Designing a minibinder against endoribonuclease YbeY

The target is endoribonuclease YbeY from a Planctomycetota bacterium.

Target sequence: MTIAIANRQTLAPLDTKALRSLCRSILRAHGTEANLSLCYVDDAAIRALNAQYHHRDAPTDVLAFPLDDPQDPAAPPQDRVLGDVVVSVQTALAQARRRRIPLARELALYTAHGLLHLLGYDDHTPAQRRAMRRAERAALAAARLL

Starting binder sequence: MELKILRDEDGRRVLRLTRAELAQIDRENPWNPVFTDDDEPDPNVAYVKLLVDGRPRLIRVEIVD

Predicted starting complex, target first:
Amino acid sequence: MTIAIANRQTLAPLDTKALRSLCRSILRAHGTEANLSLCYVDDAAIRALNAQYHHRDAPTDVLAFPLDDPQDPAAPPQDRVLGDVVVSVQTALAQARRRRIPLARELALYTAHGLLHLLGYDDHTPAQRRAMRRAERAALAAARLL
Amino acid sequence: MELKILRDEDGRRVLRLTRAELAQIDRENPWNPVFTDDDEPDPNVAYVKLLVDGRPRLIRVEIVD
Repeated sequence: MTIAIANRQTLAPLDTKALRSLCRSILRAHGTEANLSLCYVDDAAIRALNAQYHHRDAPTDVLAFPLDDPQDPAAPPQDRVLGDVVVSVQTALAQARRRRIPLARELALYTAHGLLHLLGYDDHTPAQRRAMRRAERAALAAARLL
Repeated sequence: MELKILRDEDGRRVLRLTRAELAQIDRENPWNPVFTDDDEPDPNVAYVKLLVDGRPRLIRVEIVD
């Protein structure tokens, strides 16, 4: 499986190896073999995408665009693209400063959130939000970011 | 440009492009940029998303110059 990253911002350096490792861990924990694309942008770029596609969840600075079904028998794992995750580094940087946590932890949280949406998690109801937060916390703990 | 997508021995979809051809793809696709994989730190490898039979596929690019 390929976890491809595009860095389209210059606000902060990214630890792309750690971000890929986080995503591999989440996919492995969910028994999913698929390719994934991650894009790290500023607020202007993510707002342009959000305006075009109407993100349905509560205001977050991450967007997820599903492509293939993660269990699609018609798309073998080497061809399957789970989807795109787009993360605003600008928002992550501001929130990490406000919450006094490392930027790496905030970026990991947004990346995990977007990937978990592609895996079928949601956050519309309290029960869904609890399941999402449990999965995020497990992912960050496995990455040693808690 | 004309793109011939092959499969490698691991079953991955592969293109062989020059740096100029790859740069052209990157310029033409601002929301579907050229991607990298740091776990594979080969400066002659990149990734792009292209439609294959109407479906988005992640294509491994082997840079030939």

All structures and binding outcomes here are computed predictions, and none comes from an experiment.

Trial 1 makes the swaps Asp39Gln and Leu58Pro in the starting binder, the first working design. Asp39, in a loop, forms a salt bridge with target Arg24, and Leu58, on strand 5, rests against target Thr2, Ala4 and Asn35. True or false: the variant and the working design bind about equally?

Prediction: False; the variant binds far worse. It cannot be placed reliably on the target. Proline lacks a backbone NH and may distort the strand, though neither swap is tested alone.

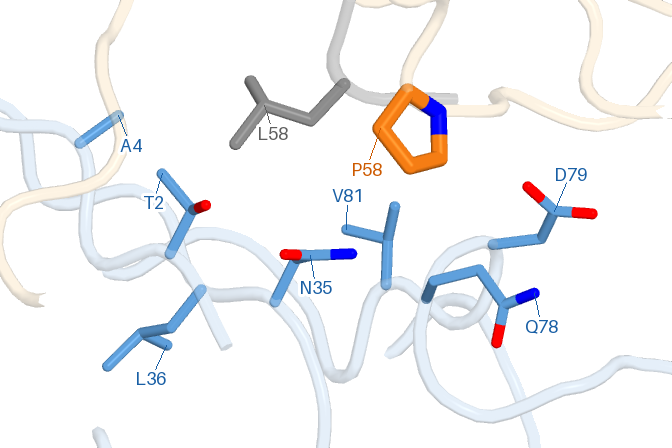
Leu58Pro near target Thr2, Ala4 and Asn35, with the old side chain gray, the new one orange and target residues blue. These views use one predicted model apiece and draw its polar contacts as dashes; only those that persist from model to model count as bonds in the text.

Trial 2 combines Tyr47Asn, Arg57Glu and Leu58Lys. Tyr47, on strand 4, shares target Thr2 with Leu58, while Arg57 pairs with target Asp68 and contacts Asp79. Is the variant a stronger or a weaker binder than the working design?

Prediction: Much weaker. No dependable complex emerges. Glutamate may be repelled by the target's aspartates, and lysine brings charge to a packing position.

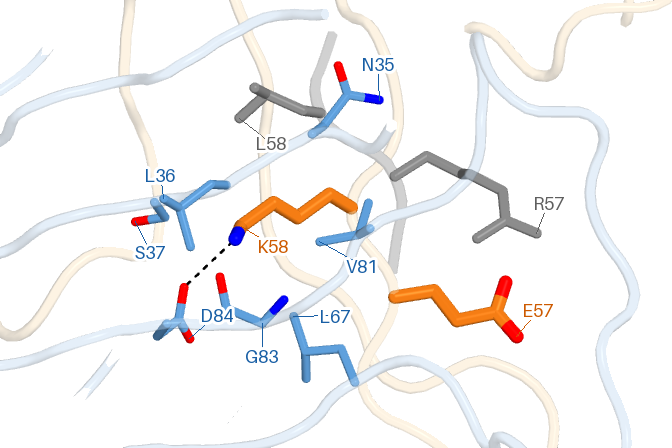
Leu58Lys and Arg57Glu near target Asn35, Leu67, Val81 and Asp84.

Trial 3 tries Pro33Glu, Phe35Met and Arg55Phe. Pro33 touches target Ala6, Arg8 and Cys39; Phe35, on strand 3, covers target Ala4, Ile5, Ala6 and Ser37; Arg55 pairs with target Asp68 and Asp72. How does the variant compare with the working design?

Prediction: Far behind. Its position on the target is uncertain. Losing ring packing, a favorable charge or both could be responsible.

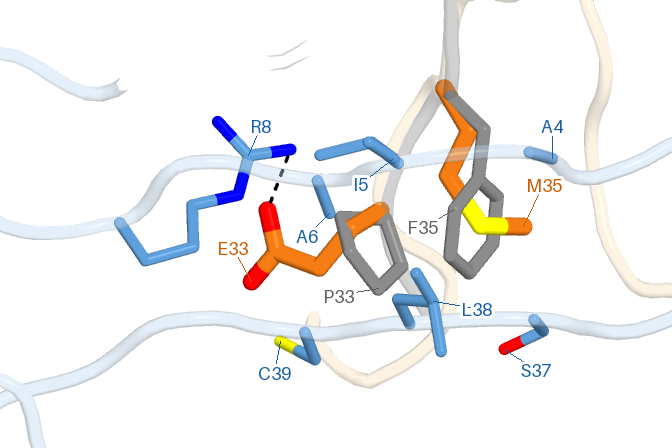
Phe35Met and Pro33Glu near target Ala4, Ala6, Arg8 and Cys39.

Trial 4 introduces Thr36Glu and Pro41Asp. The Thr36 backbone hydrogen-bonds to target Ile5 and Arg20, while Pro41, in a loop, has no lasting contact. True or false: binding stays about the same?

Prediction: False; the variant binds better and becomes the working design. Asp41 forms a salt bridge with target Lys17, and Glu36 keeps the backbone bond to target Ile5. Binder Asp37 now also bonds to that backbone and to target Thr16. Complementary charge and closer strand pairing plausibly outweigh some lost contact with target Arg8 and Arg20.

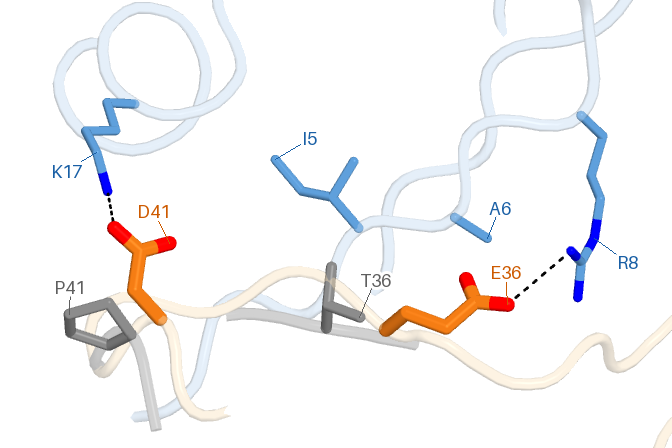
Thr36Glu and Pro41Asp near target Ile5, Arg8 and Lys17.

Trial 5 makes Arg7Asn and Asp41Tyr. Arg7, on strand 1, now has no consistent partner, and Asp41 pairs with target Lys17. Does the variant bind more strongly or more weakly than the working design?

Prediction: More weakly. Neither new residue holds on to the target, and binder Asp37 loses its bonds to target Ile5 and Thr16. The negative charge at position 41 may help keep this stretch seated.

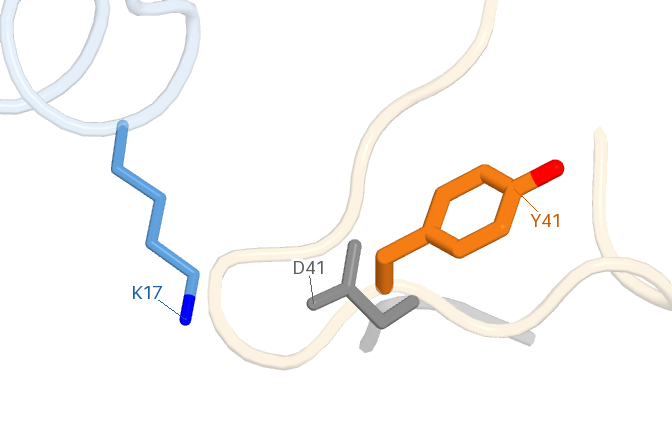
Asp41Tyr near target Lys17.

Trial 6 pairs Glu36Lys with Lys49Phe. Glu36 bonds to the backbone of target Ile5; Lys49, on strand 4, lies against target Leu67 and forms a salt bridge with Asp84. Where does the variant stand against the working design?

Prediction: Far behind it. No trustworthy binding arrangement is found. Phenylalanine cannot balance the charge of target Asp84, a likely cost, although the charge reversal at binder position 36 may contribute.

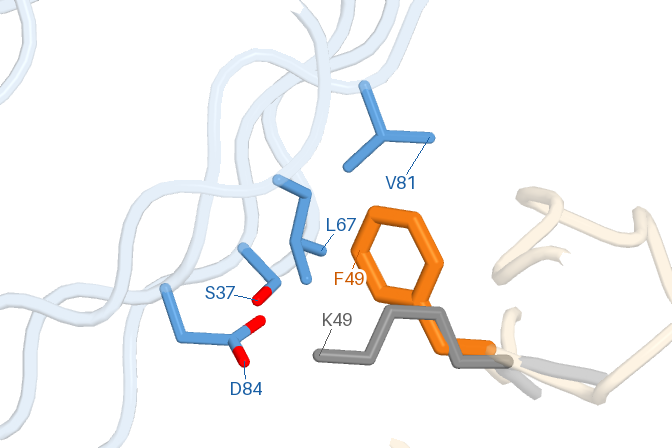
Lys49Phe, overlaid on the earlier design's pose, near target Ser37, Leu67 and Asp84.

Trial 7 tests Glu36Arg and Asp41Ala, replacing the partners of target Ile5 and Lys17, respectively. True or false: the variant matches the working design?

Prediction: False; it binds worse. The Arg36 backbone bonds to target Ile5 and Arg20, but Ala41 finds no partner, and binder Asp37 loses the same bonds as in trial 5. Both trials point toward a role for Asp41, though neither isolates it.

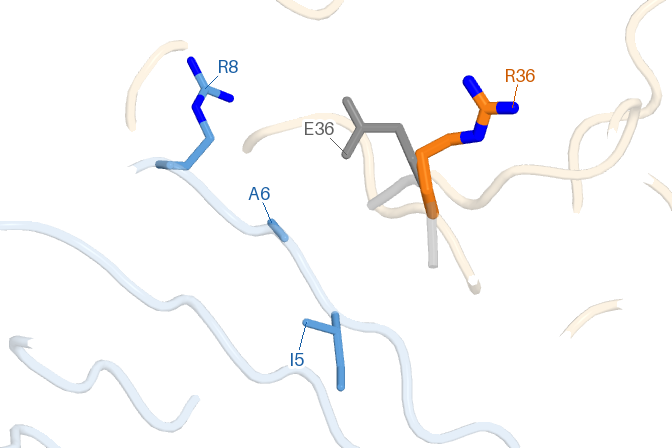
Glu36Arg near target Ile5, Ala6 and Arg8.

Trial 8 combines Glu36Val, Tyr47His and Arg55Met. Glu36 bonds to target Ile5, Tyr47 touches target Thr2, and Arg55 pairs with target Asp72. Is this a stronger binder or a weaker one?

Prediction: A much weaker one. His47 still touches target Thr2, but the Val36 backbone bonds to target Arg20 instead of Ile5, and Met55 only grazes target Asp68. Looser strand pairing and the missing salt bridge probably both matter.

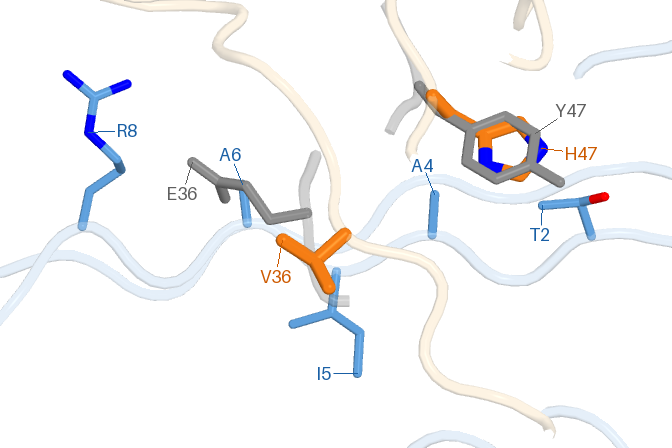
Glu36Val and Tyr47His near target Thr2, Ile5 and Arg8.

Trial 9 makes Asp38Pro and Arg57Gln. Asp38, in the loop after strand 3, brushes target Arg20, and Arg57 engages target Asp68 and Asp79. How does the variant stack up against the working design?

Prediction: It falls far behind. Pro38 rests on target Arg20, and Gln57 keeps its contacts with target Asp79 but cannot form the salt bridge to Asp68. Binder Asp37 also lets go of target Ile5. Either the lost charge or proline's constraint on the backbone could explain the drop.

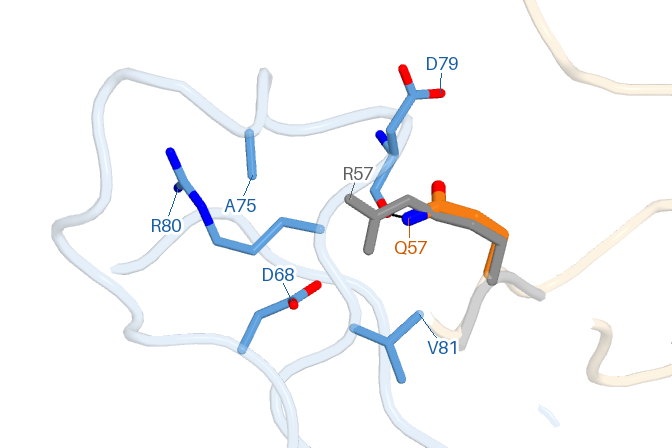
Arg57Gln near target Asp68, Asp79 and Val81.

Trial 10 tries Lys49Arg and Arg55Leu. The old residues form salt bridges with target Asp84 and Asp72, respectively. True or false: the two designs bind about equally?

Prediction: False; the variant binds far worse. Its placement is too uncertain to read contacts from. Leucine removes a charge facing an acidic region, and arginine, though still positive, may fit position 49 less well.

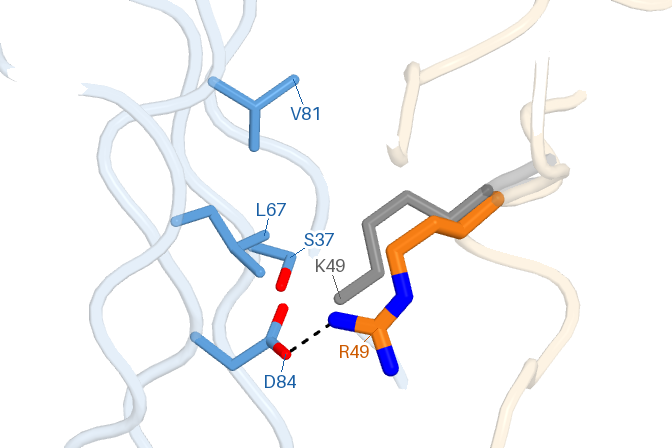
Lys49Arg near target Ser37, Leu67 and Asp84.

Trial 11 introduces Asp38Glu and Leu58Tyr. Asp38 lightly contacts target Arg20, and Leu58 sits against target Thr2 and Ala4. Which describes the variant, stronger or weaker than the working design?

Prediction: Weaker, by a wide margin. It has no well-defined place on the target. Tyrosine may be too bulky at position 58, though the longer acid at position 38 cannot be ruled out.

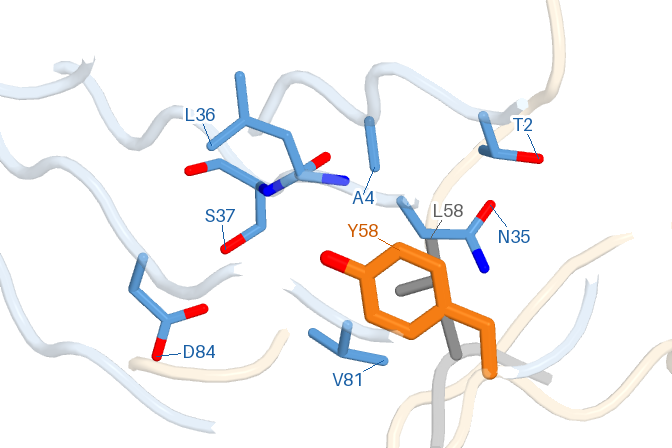
Leu58Tyr near target Thr2, Ala4, Asn35 and Val81.

Trial 12 makes Arg13Lys, Val34Gly and Arg55Lys. Arg13, on strand 2, pairs with target Asp79, the Val34 backbone bonds to target Arg8, and Arg55 pairs with target Asp72. How does the variant fare against the working design?

Prediction: Far worse. The new residues keep those interactions, so local contacts do not explain the result. Elsewhere, binder Asp26 parts from target Arg8, and binder Asp37 from target Ile5, perhaps because glycine loosens the loop before strand 3.

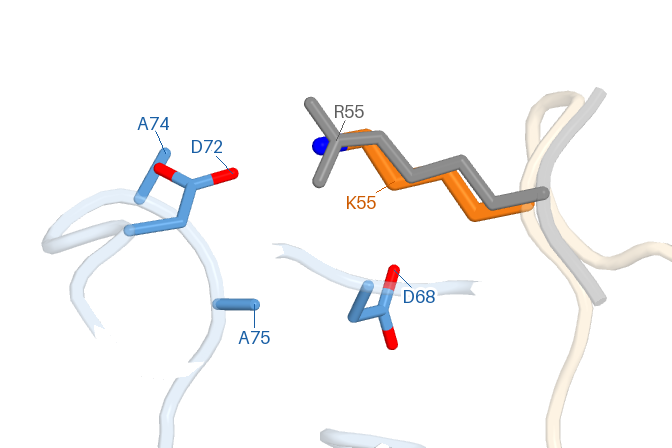
Arg55Lys near target Asp68 and Asp72.

Trial 13 pairs Asp38Leu with Arg55Lys. Asp38 skims target Arg20, and Arg55 has its salt bridge to target Asp72. True or false: binding is essentially unchanged?

Prediction: False; the variant binds worse. Leu38 leans on target Thr16, Lys55 scarcely reaches target Asp68, and binder Asp37 loses its bonds to target Ile5 and Thr16. Arginine's longer reach and broader charged tip may suit this acidic region better.

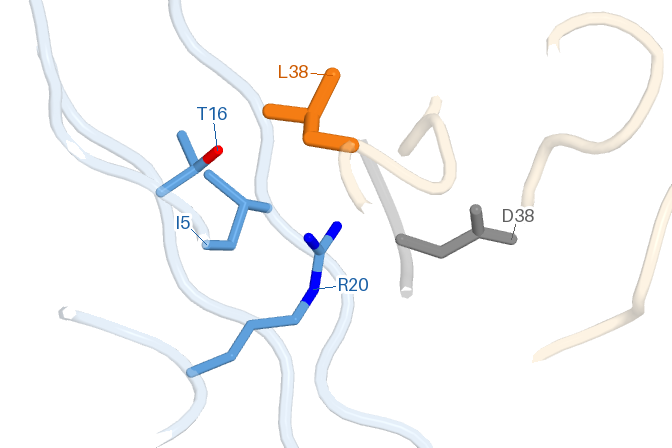
Asp38Leu near target Ile5, Thr16 and Arg20.

Trial 14 tests Trp31Leu and Asp37Tyr. Trp31, in a loop, lies on target Ala48 and Leu49. Asp37, on strand 3, bonds to target Ile5 and Thr16 and pairs with Arg20. Is the variant a stronger or a weaker binder?

Prediction: Stronger, and it becomes the working design. Leu31 nestles among target Leu49, Tyr53, Phe65 and Asp84, while binder Pro30 newly meets target Cys39, Val41 and Leu49. Tyr37 keeps the backbone bond to target Ile5 and packs against Ile5 and Thr16. The smaller leucine may let the loop settle into a largely hydrophobic patch, offsetting salt bridges lost at binder positions 37 and 41, but neither swap can take sole credit.

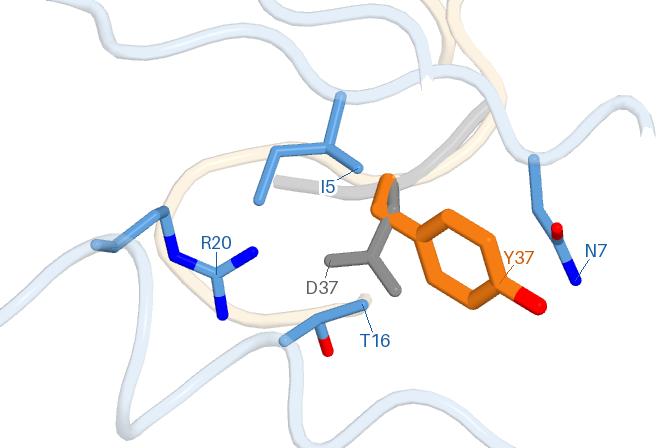
Asp37Tyr near target Ile5, Asn7, Thr16 and Arg20.

Trial 15 combines Phe35Tyr, Asp38Val and Glu40Asp. Phe35 covers target Ala4, Ile5, Ala6 and Ser37, the Asp38 backbone now bonds to target Arg20, and Glu40 has no regular partner. Where does the variant stand against the working design?

Prediction: Ahead, so all three swaps carry forward. Tyr35 preserves the ring's contacts, Val38 meets target Ala4, and Asp40 grazes target Lys17 and Arg20. Binder Tyr37 gains contact with target Asn7 and Arg20, while binder Asp39 loses its bonds to target Ile3 and Arg24. Added packing along the target strand may account for the gain.

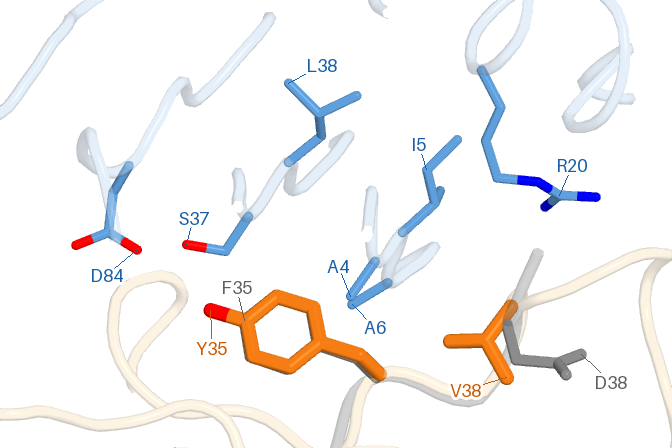
Phe35Tyr and Asp38Val near target Ala4, Ile5, Arg20 and Ser37.

Trial 16 makes Arg13Tyr, Tyr47Leu and Arg57Val. The arginines pair with target Asp79 and Asp68, respectively, and Tyr47 touches target Thr2. True or false: the variant binds about as well as the working design?

Prediction: False; it binds far worse. Tyr13 has no stable contact, Leu47 shifts to target Ala4, and Val57 only brushes target Asp79 and Val81. Binder Tyr37 also separates from target Ile5. Removing positive charge opposite the aspartates is a likely cause.

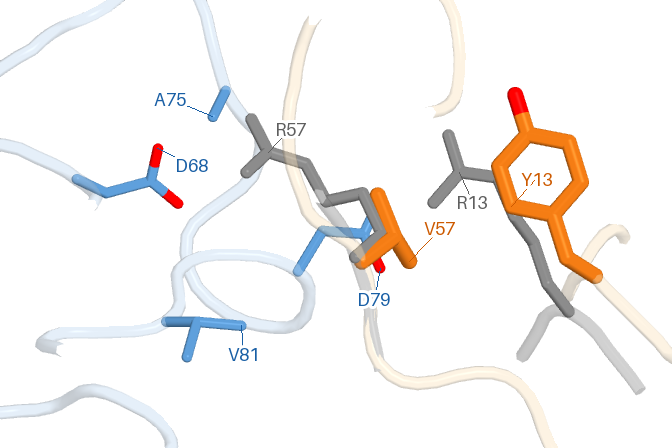
Arg57Val and Arg13Tyr near target Asp68, Asp79 and Val81.

Trial 17 tries Leu31Ile and Asp39Gln. Leu31 contacts target Leu49, Tyr53, Phe65 and Asp84, while Asp39 just reaches target Arg20. How does the variant compare with the working design?

Prediction: Far behind. Ile31 merely grazes target Tyr53, binder Pro30 leaves target Cys39, Val41 and Leu49, and Gln39 stays in faint contact with target Arg20. Isoleucine branches closer to the backbone than leucine and may keep the loop from seating, though the other swap could contribute.

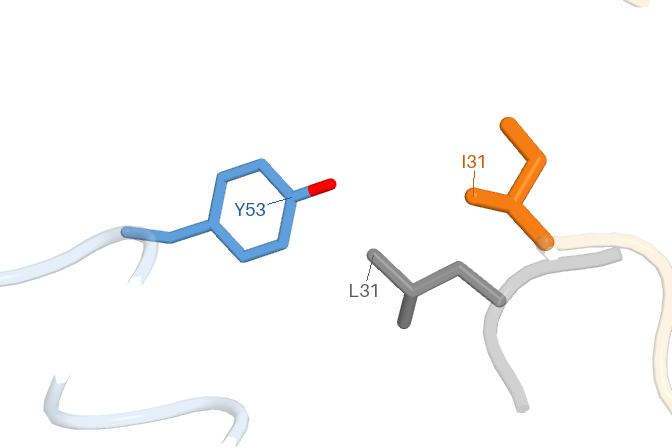
Leu31Ile near target Tyr53, with the old binder overlaid on the new pose.

The best design overall comes from trial 15 and is predicted to bind far better than the start. It carries Trp31Leu, Phe35Tyr, Thr36Glu, Asp37Tyr, Asp38Val, Glu40Asp and Pro41Asp.

Final sequence: MELKILRDEDGRRVLRLTRAELAQIDRENPLNPVYEYVDDDDPNVAYVKLLVDGRPRLIRVEIVD

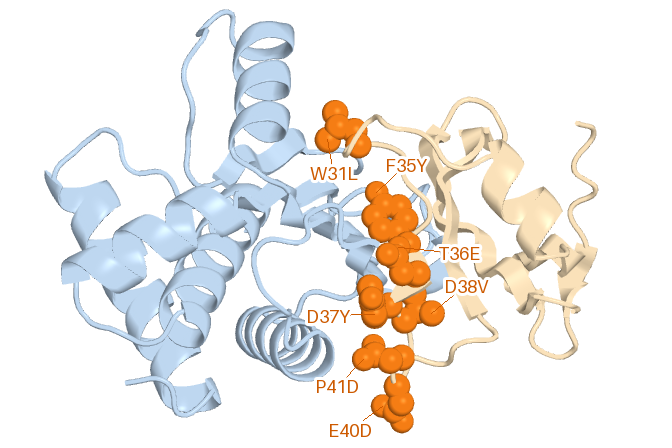
The final complex, with the target pale blue, the binder pale orange and side chains that differ from the start as orange spheres.

Against this target, the predictions favor a binder whose backbone at positions 36 and 37 pairs with target Ile5, supported by aromatic rings at 35 and 37 and valine at 38. They favor Pro30 and Leu31 on the hydrophobic patch around target Leu49, and an acid at binder position 41 near target Lys17 and Arg20. Opposite target Asp68, Asp79 and Asp84, they favor keeping the binder's positive Arg13, Lys49, Arg55 and Arg57, with Tyr47 and Leu58 supplying packing nearby.

Because every trial changes several residues, lessons about single positions remain inferences. With that limit, the predictions argue against removing those positive charges or the acid at 41, placing proline, lysine or tyrosine at 58, or putting glycine at 34. Even close substitutes, such as isoleucine at 31 or lysine at 55, appear only in variants predicted to bind worse.